# Editing a nanobody against a Staphylococcus phage tail protein

The target is a phage tail protein from Staphylococcus, possibly a single domain of it.

Target sequence: MVSVLVDNNEVVLHFGLGELMALDRDLGFEVKKVKLGSGLGFLVPKLEEGDVVGLAIMLKAATSRQPYPLKTEAQLESALVYAHETYGSFEAFGKVVIEEMGKHVLTQDLIKKHQKD

Starting nanobody, numbered sequentially along the chain: QVQLVESGGGLVQAGGSLRLSCAASGRTSNIFTMGWFRQAPGKEREFVAVVRGNSGSTDYAHSVKGRFTISRDNAKNTVYLQMNSLKPEDTAVYYCAVIAPGPGGGTKRYWGQGTQVTVSS

Predicted complex (target, then binder):
Amino acid sequence: MVSVLVDNNEVVLHFGLGELMALDRDLGFEVKKVKLGSGLGFLVPKLEEGDVVGLAIMLKAATSRQPYPLKTEAQLESALVYAHETYGSFEAFGKVVIEEMGKHVLTQDLIKKHQKD
Amino acid sequence: QVQLVESGGGLVQAGGSLRLSCAASGRTSNIFTMGWFRQAPGKEREFVAVVRGNSGSTDYAHSVKGRFTISRDNAKNTVYLQMNSLKPEDTAVYYCAVIAPGPGGGTKRYWGQGTQVTVSS
């Protein structure tokens, strides 16, 4: 599993139904009644590139149902700094997150499809 | 402050194994994350492996997955890297790193001095 440290809290990244719905909602896909996980599909290439804004959006959604959710800009910045310190680059962090998604039933097919493109 | 002492580097033939150790001392009560990086000649320092204190969860760079294993002994504040099936491309200086709370409520990363690993063909 992948986690970040914010305000001395270990916050685990989850990729379940609630997190995917939060991501779709945060990106505006829910209004259009698009396929579940469309928000993540939009973000996966950005995560792989280490796009900081894309990583922040992912972190907010992936932690949204945890005991210490990352909601504020300050919390998200702290998570990104921790991730950069831990993995050496945002690209390395993004690739680790993508690999973790490949292990989860709700995200693995999307990751496999991305890797074939 | 946190001081890091690495050991276990050396010369090994391809296919061989090495075990790196890194002992943390000083203000160690708040160490959350321990890990390894490496830097080959002419290349940037790159992530190798990480282990977290509370969950014990680990992550690996793709290039070492299945061959390297990170572990930690929290009682000794020591992190280990077991390197199996070594290849010449694993030749690098290996750096221990720890992440602990820093000033202003953020985090701070501390580096070891590095230990040379040389894999001959």

Every structure and effect reported here comes from computational prediction, and none has been measured.

## Variant 1: R109F

R109F likely disfavors complex formation, by a large predicted margin. In the baseline, the starting nanobody, R109 of CDR3 rests against the target's helical residue E85 and hydrogen-bonds to its backbone. Phenylalanine has no side-chain donor for that bond, and the variant cannot be placed reliably on the target.

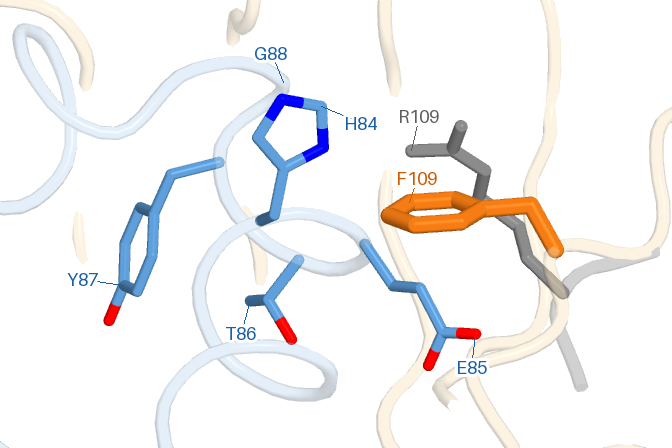
R109F overlaid on the baseline pose near target H84, E85 and Y87, with the old side chain gray, the new one orange and target residues blue. Dashes in these pictures mark polar contacts in a single prediction; a bond that most other predictions lack is treated as absent in the text.

## Variant 2: R109N

Think of R109N as a major downgrade to predicted binding. No dependable complex emerges. Asparagine can donate hydrogen bonds, but it is uncharged and much shorter than arginine, so it may not reach the target's E85 backbone.

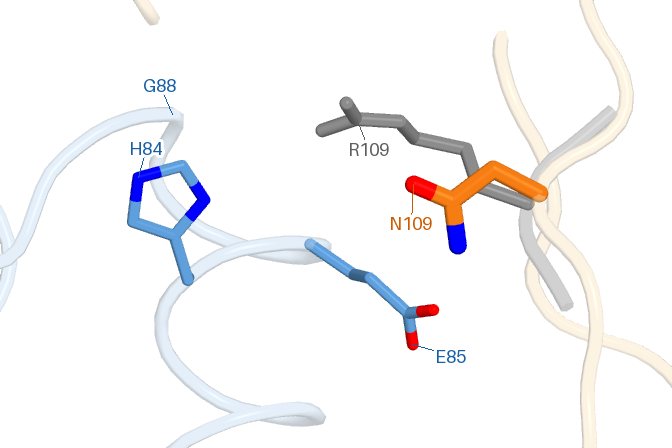
R109N overlaid on the baseline pose, beside target H84, E85 and G88.

## Variant 3: R52F

My guess from the modelling is that R52F greatly weakens binding. The binder's R52, in CDR2, hydrogen-bonds to the backbone and side chain of target S3 and to target Y87, linking a strand to a helix. A phenyl ring cannot supply those bonds, which may be why the binding position becomes uncertain.

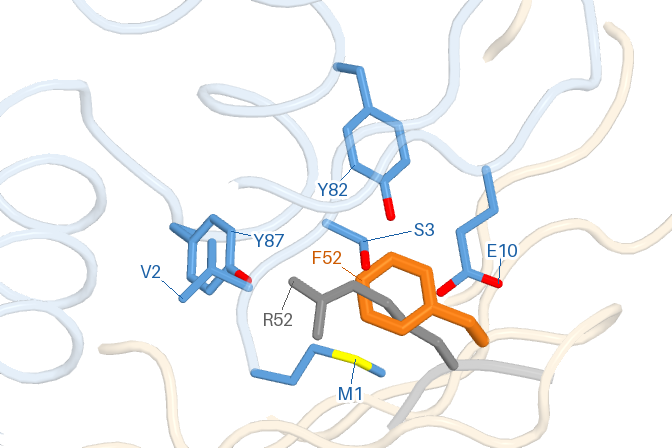
R52F among target residues including S3, E10 and Y87.

## Variant 4: R109Q

R109Q likely disfavors complex formation, and the computed loss is large. Glutamine reaches farther than asparagine and still carries a donor, yet the nanobody finds no convincing placement. A neutral amide seems a poor substitute for arginine beside the target's acidic E85.

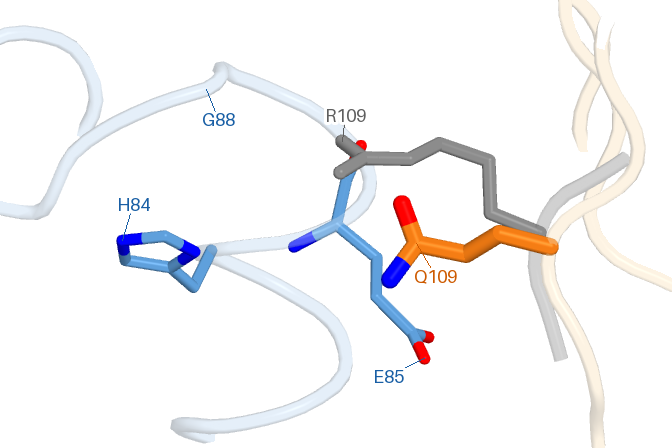
R109Q superimposed on the baseline pose, with target H84, E85 and G88.

## Variant 5: R109V

Think of R109V as a steep downgrade to modelled binding. The short, branched valine offers neither arginine's hydrogen bond nor its long surface to lay against target E85. The resulting complex is too uncertain to read contacts from.

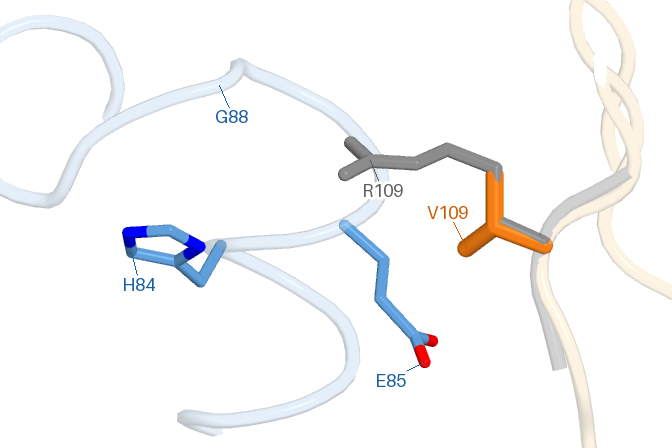
R109V laid over the baseline pose, near target H84, E85 and G88.

## Variant 6: D59F

My guess is that D59F sharply weakens predicted binding. The binder's D59, in CDR2, hydrogen-bonds to target Y87 and sits against both Y87 and V96. Phenylalanine might seem suited to these hydrophobic helical neighbors, but it yields no reliable arrangement, perhaps because the ring needs more room than is available.

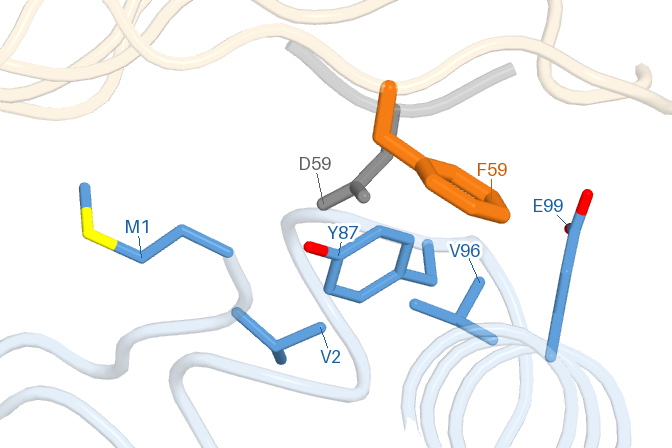
D59F with target Y87, V96 and E99.

## Variant 7: D59Y

D59Y likely disfavors complex formation, with a large drop in the prediction. Tyrosine adds a hydroxyl that could in principle bond to target Y87, but the placement is again unresolved. Bulk is what the two aromatic replacements share, making crowding a plausible cause.

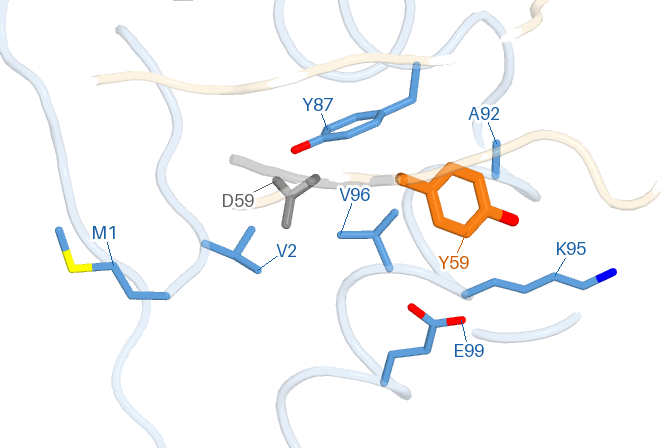
D59Y among target Y87, A92, K95 and V96.

## Variant 8: F32H

Think of F32H as a roughly neutral edit for predicted binding. The binder's F32, in CDR1, lies against target L5, E10 and Y82, whereas histidine retains only L5. Elsewhere, binder R52 gains contact with target E10, and binder K65 stops packing against target E99. A smaller, more polar ring appears tolerable, but with no gain the baseline keeps F32.

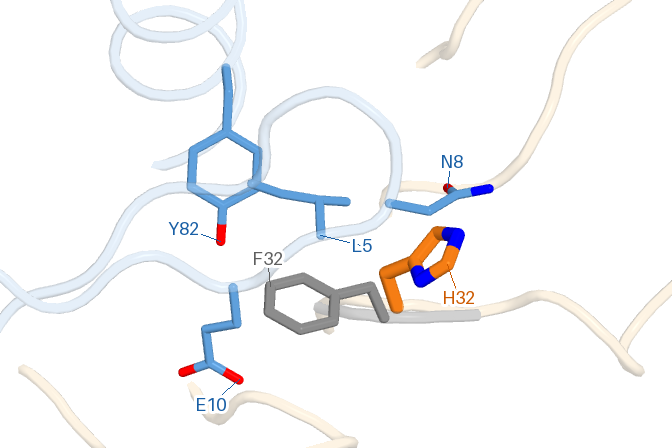
F32H beside target L5, N8, E10 and Y82.

## Variant 9: R109S

My guess from the prediction is that R109S weakens binding severely. Serine's hydroxyl sits close to the binder's main chain and probably cannot span the distance to the target's E85 backbone. The nanobody is left without a trustworthy docking position.

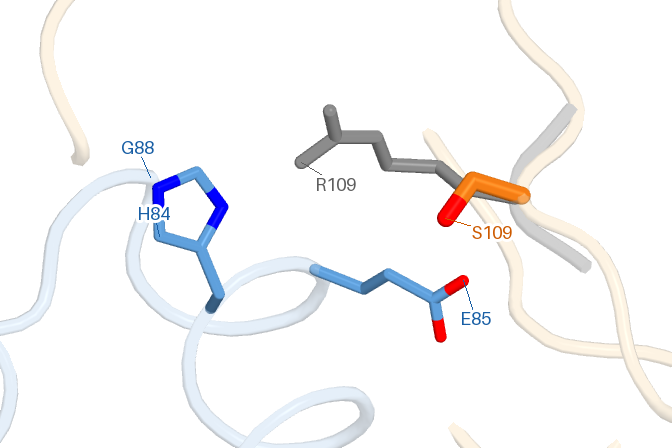
R109S overlaid on the baseline pose, near target H84, E85 and G88.

## Variant 10: R109I

R109I likely disfavors complex formation, by a wide computed margin. Isoleucine has more nonpolar surface than valine, but it gives no well-defined complex either. Hydrophobic bulk apparently does not replace arginine's polar contact with target E85.

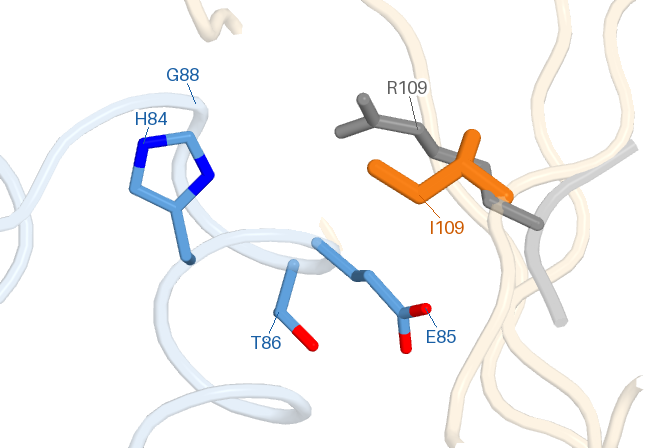
R109I superimposed on the baseline pose, with target H84, E85, T86 and G88.

## Variant 11: R52S

Think of R52S as a large downgrade to expected binding. Serine is polar but probably too short to connect target S3 and Y87, and no reliable placement results. Together with R52F, this suggests that the position needs both reach and hydrogen-bond donors.

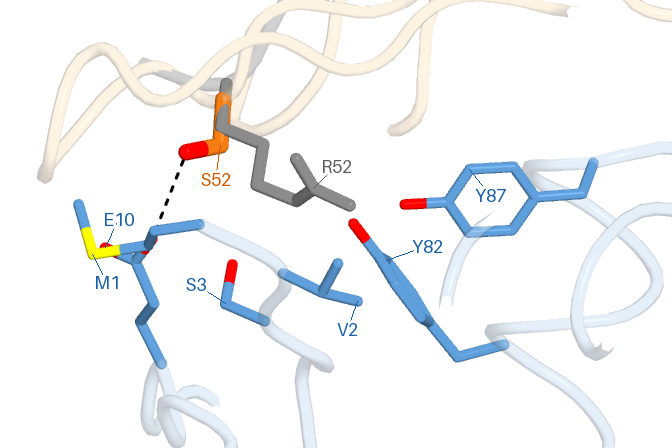
R52S with target M1, S3 and Y87.

## Variant 12: S55K

My guess is that S55K greatly weakens modelled binding. The binder's S55, in CDR2, hydrogen-bonds to the target's strand residue E10 through both backbone and side chain. Lysine offers a complementary charge, yet the complex becomes uncertain. Its long chain may not fit where serine makes a close approach.

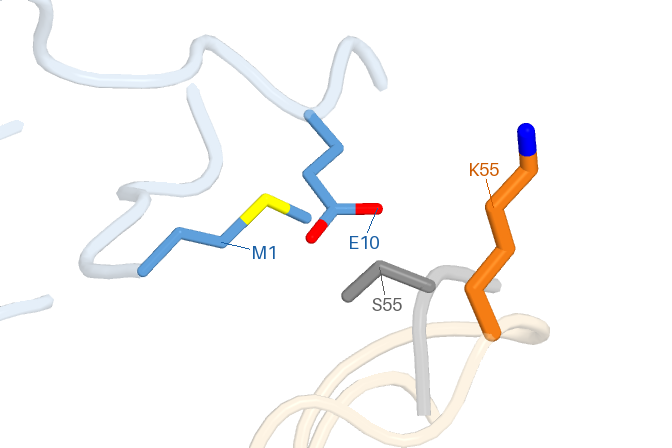
S55K laid over the baseline pose, beside target M1 and E10.

## Variant 13: R109E

R109E likely disfavors complex formation, and the predicted penalty is large. Glutamate removes the donor for the target's E85 backbone and brings a like charge near its side chain. No credible placement emerges, but the uncharged replacements fare similarly, so losing arginine seems explanation enough. The starting design remains the baseline.

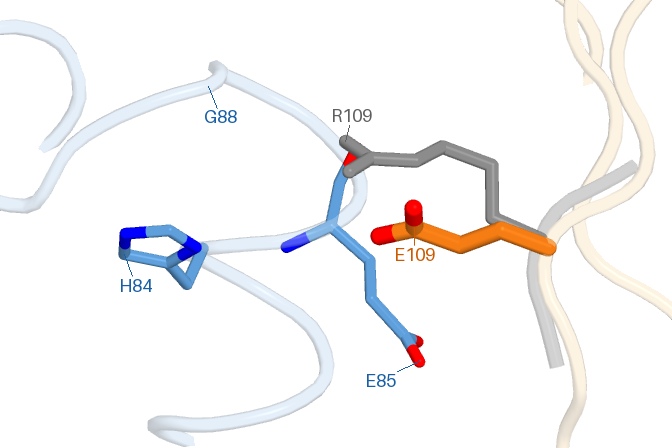
R109E overlaid on the baseline pose, with target H84, E85 and G88.

## Variant 14: T107N

Think of T107N as an essentially neutral edit for computed binding. The binder's T107, in CDR3, hydrogen-bonds to target E85, while asparagine loses that bond and only grazes target L5. This particular bond therefore seems dispensable. The edit is not carried forward.

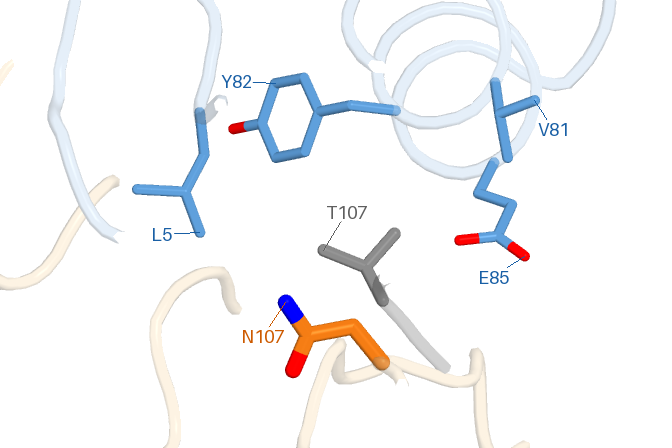
T107N near target L5, V81, Y82 and E85.

## Variant 15: A100T

My guess from the modelling is that A100T strengthens binding. Neither alanine nor threonine at this CDR3 position makes a persistent contact with the target, but the rest of the loop engages more fully. Binder P101 now meets target N8, binder G105 forms a backbone-to-backbone hydrogen bond with target D7, and binder T107 leans against target L5.

The effect seems indirect: the branched threonine may favor a loop shape that fits the target's D7 and N8 loop. A100T joins the baseline.

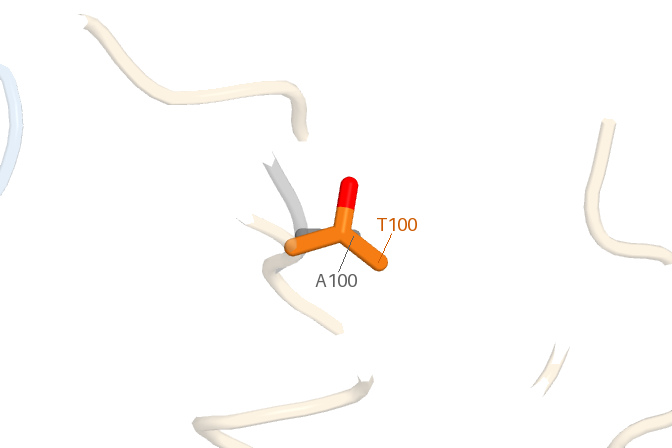
A100T, with no target residue close enough to be drawn.

## Variant 16: D59S

D59S likely favors complex formation, a clear predicted gain over the A100T baseline. Serine gives up aspartate's hydrogen bond and packing with target Y87 while staying against V96. Binder R52 also loses a hydrogen bond to target S3. In exchange, binder N54 bonds to target E10 through backbone and side chain, and binder F32 reaches target V4.

A small, neutral residue may let CDR2 settle differently, and it removes a negative charge from the neighborhood of target E99. This fits the crowding inferred for the aromatic replacements better than a need for the Y87 bond. The baseline becomes A100T/D59S.

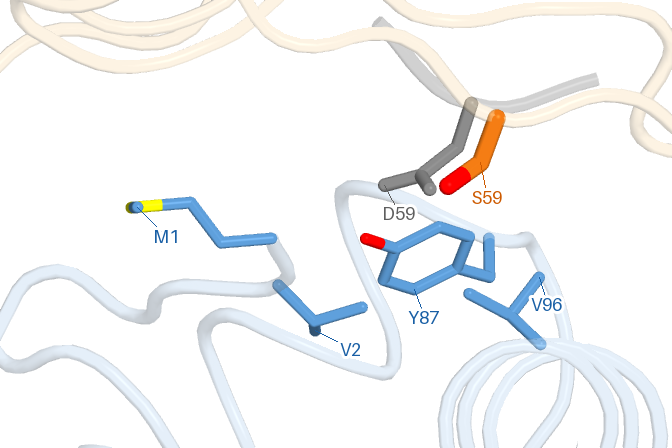
D59S beside target M1, V2, Y87 and V96.

## Variant 17: T107I

Think of T107I as a neutral edit for predicted binding, or close to it. In this baseline, binder T107 touches target L5 and Y82 and hydrogen-bonds to E85. Isoleucine trades the bond for nonpolar contact across target L5, V81, Y82 and E85, while binder R109 gains a salt bridge to E85. These changes appear to balance, and T107 stays.

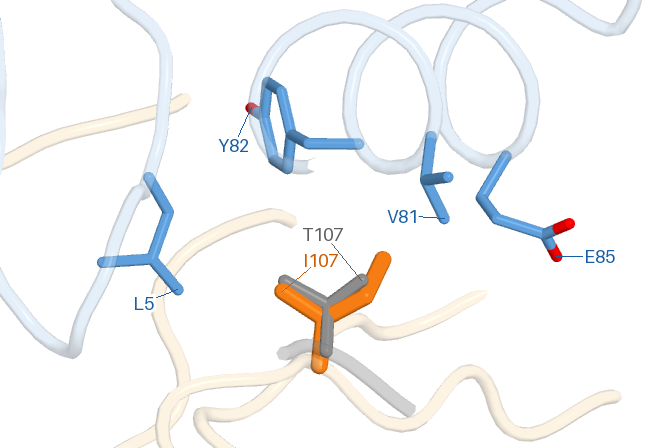
T107I with target L5, V81, Y82 and E85.

## Variant 18: T107W

My guess is that T107W weakens computed binding by a large amount. Tryptophan lies against target L5, V81 and Y82 and hydrogen-bonds to the backbone and side chain of S78, replacing threonine's bond to E85. Binder S55 gains a bond to target E10, and binder R109 a salt bridge to target E85.

However, binder F32 loses its contacts with target V4, E10 and Y82. The large indole may displace CDR1 from a shared patch, costing more than its own contacts return. The baseline is unchanged.

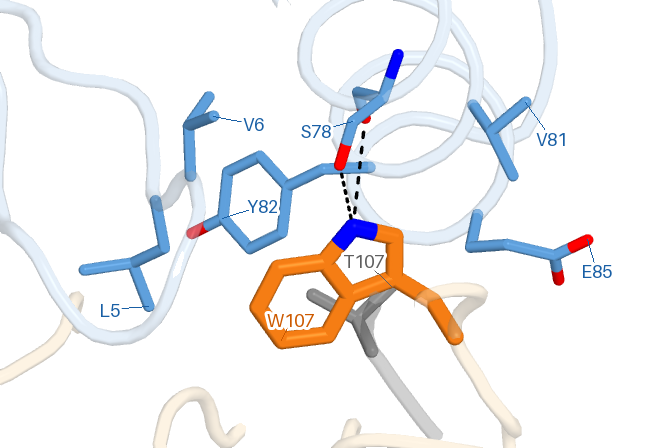
T107W among target L5, S78, V81, Y82 and E85.

## Variant 19: F32W

F32W likely disfavors complex formation, with a large predicted loss. Binder F32 nestles against target V4, L5, E10 and Y82, but tryptophan holds no lasting contact with the target. CDR2 also rearranges: binder R52 leaves target M1 and V2 for S3, and binder N54 loses its backbone bond to target E10 as binder S55 bonds to it. Since histidine is tolerated in the starting design, the likeliest problem is a ring too large for the site. The edit is not kept.

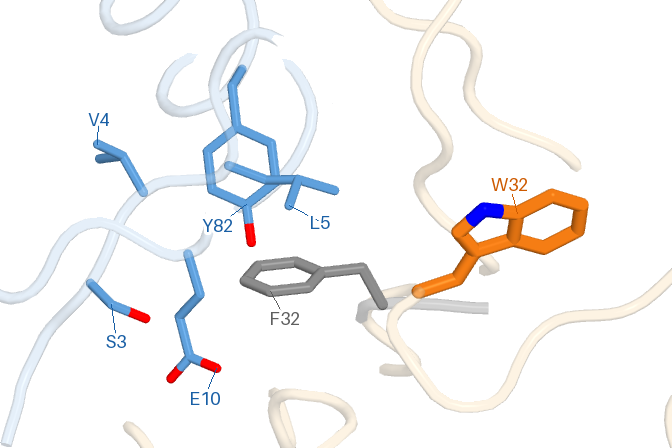
F32W near target V4, L5, E10 and Y82.

## What this target wants from a binder

The best design is A100T/D59S, which has a confidently modelled interface and is predicted to bind far better than the starting nanobody.

Final sequence: QVQLVESGGGLVQAGGSLRLSCAASGRTSNIFTMGWFRQAPGKEREFVAVVRGNSGSTSYAHSVKGRFTISRDNAKNTVYLQMNSLKPEDTAVYYCAVITPGPGGGTKRYWGQGTQVTVSS

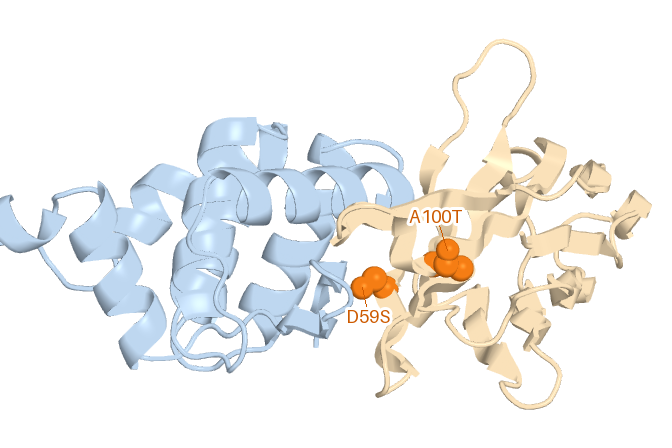
The whole final complex, with the target pale blue, the binder pale orange and the side chains changed by A100T/D59S as orange spheres.

The predictions favor a binder that covers both the target's N-terminal segment and its helical surface from Y82 to Y87. Binder R109 holds target E85, and binder R52 reaches target M1 and V2 in the final design. Every replacement tried for either arginine is heavily penalized, suggesting a need for long, positively charged hydrogen-bond donors.

Around target L5 and Y82, the predictions favor moderate size: phenylalanine or histidine at binder position 32, and threonine, asparagine or isoleucine at 107. In CDR2, they favor a small, neutral serine at 59 facing target V96, and serine over lysine at 55 near target E10, which binder N54 engages. Threonine at binder position 100 seems to help by shaping CDR3 so that P101 and G105 meet target N8 and D7.

Other binder residues contribute to the modelled interface but are untested by edits. F37, F47 and V50 gather around target Y87, T33 and I99 meet target Y82, S57 contacts target M1, and K65 forms a salt bridge with target E99.

The predictions argue against replacing either arginine, placing tryptophan at binder positions 32 or 107, adding an aromatic ring at 59, or putting lysine at 55. On this target, they favor compact edits that let the binder's loops fit together over bulky side chains that add local contacts at a neighbor's expense.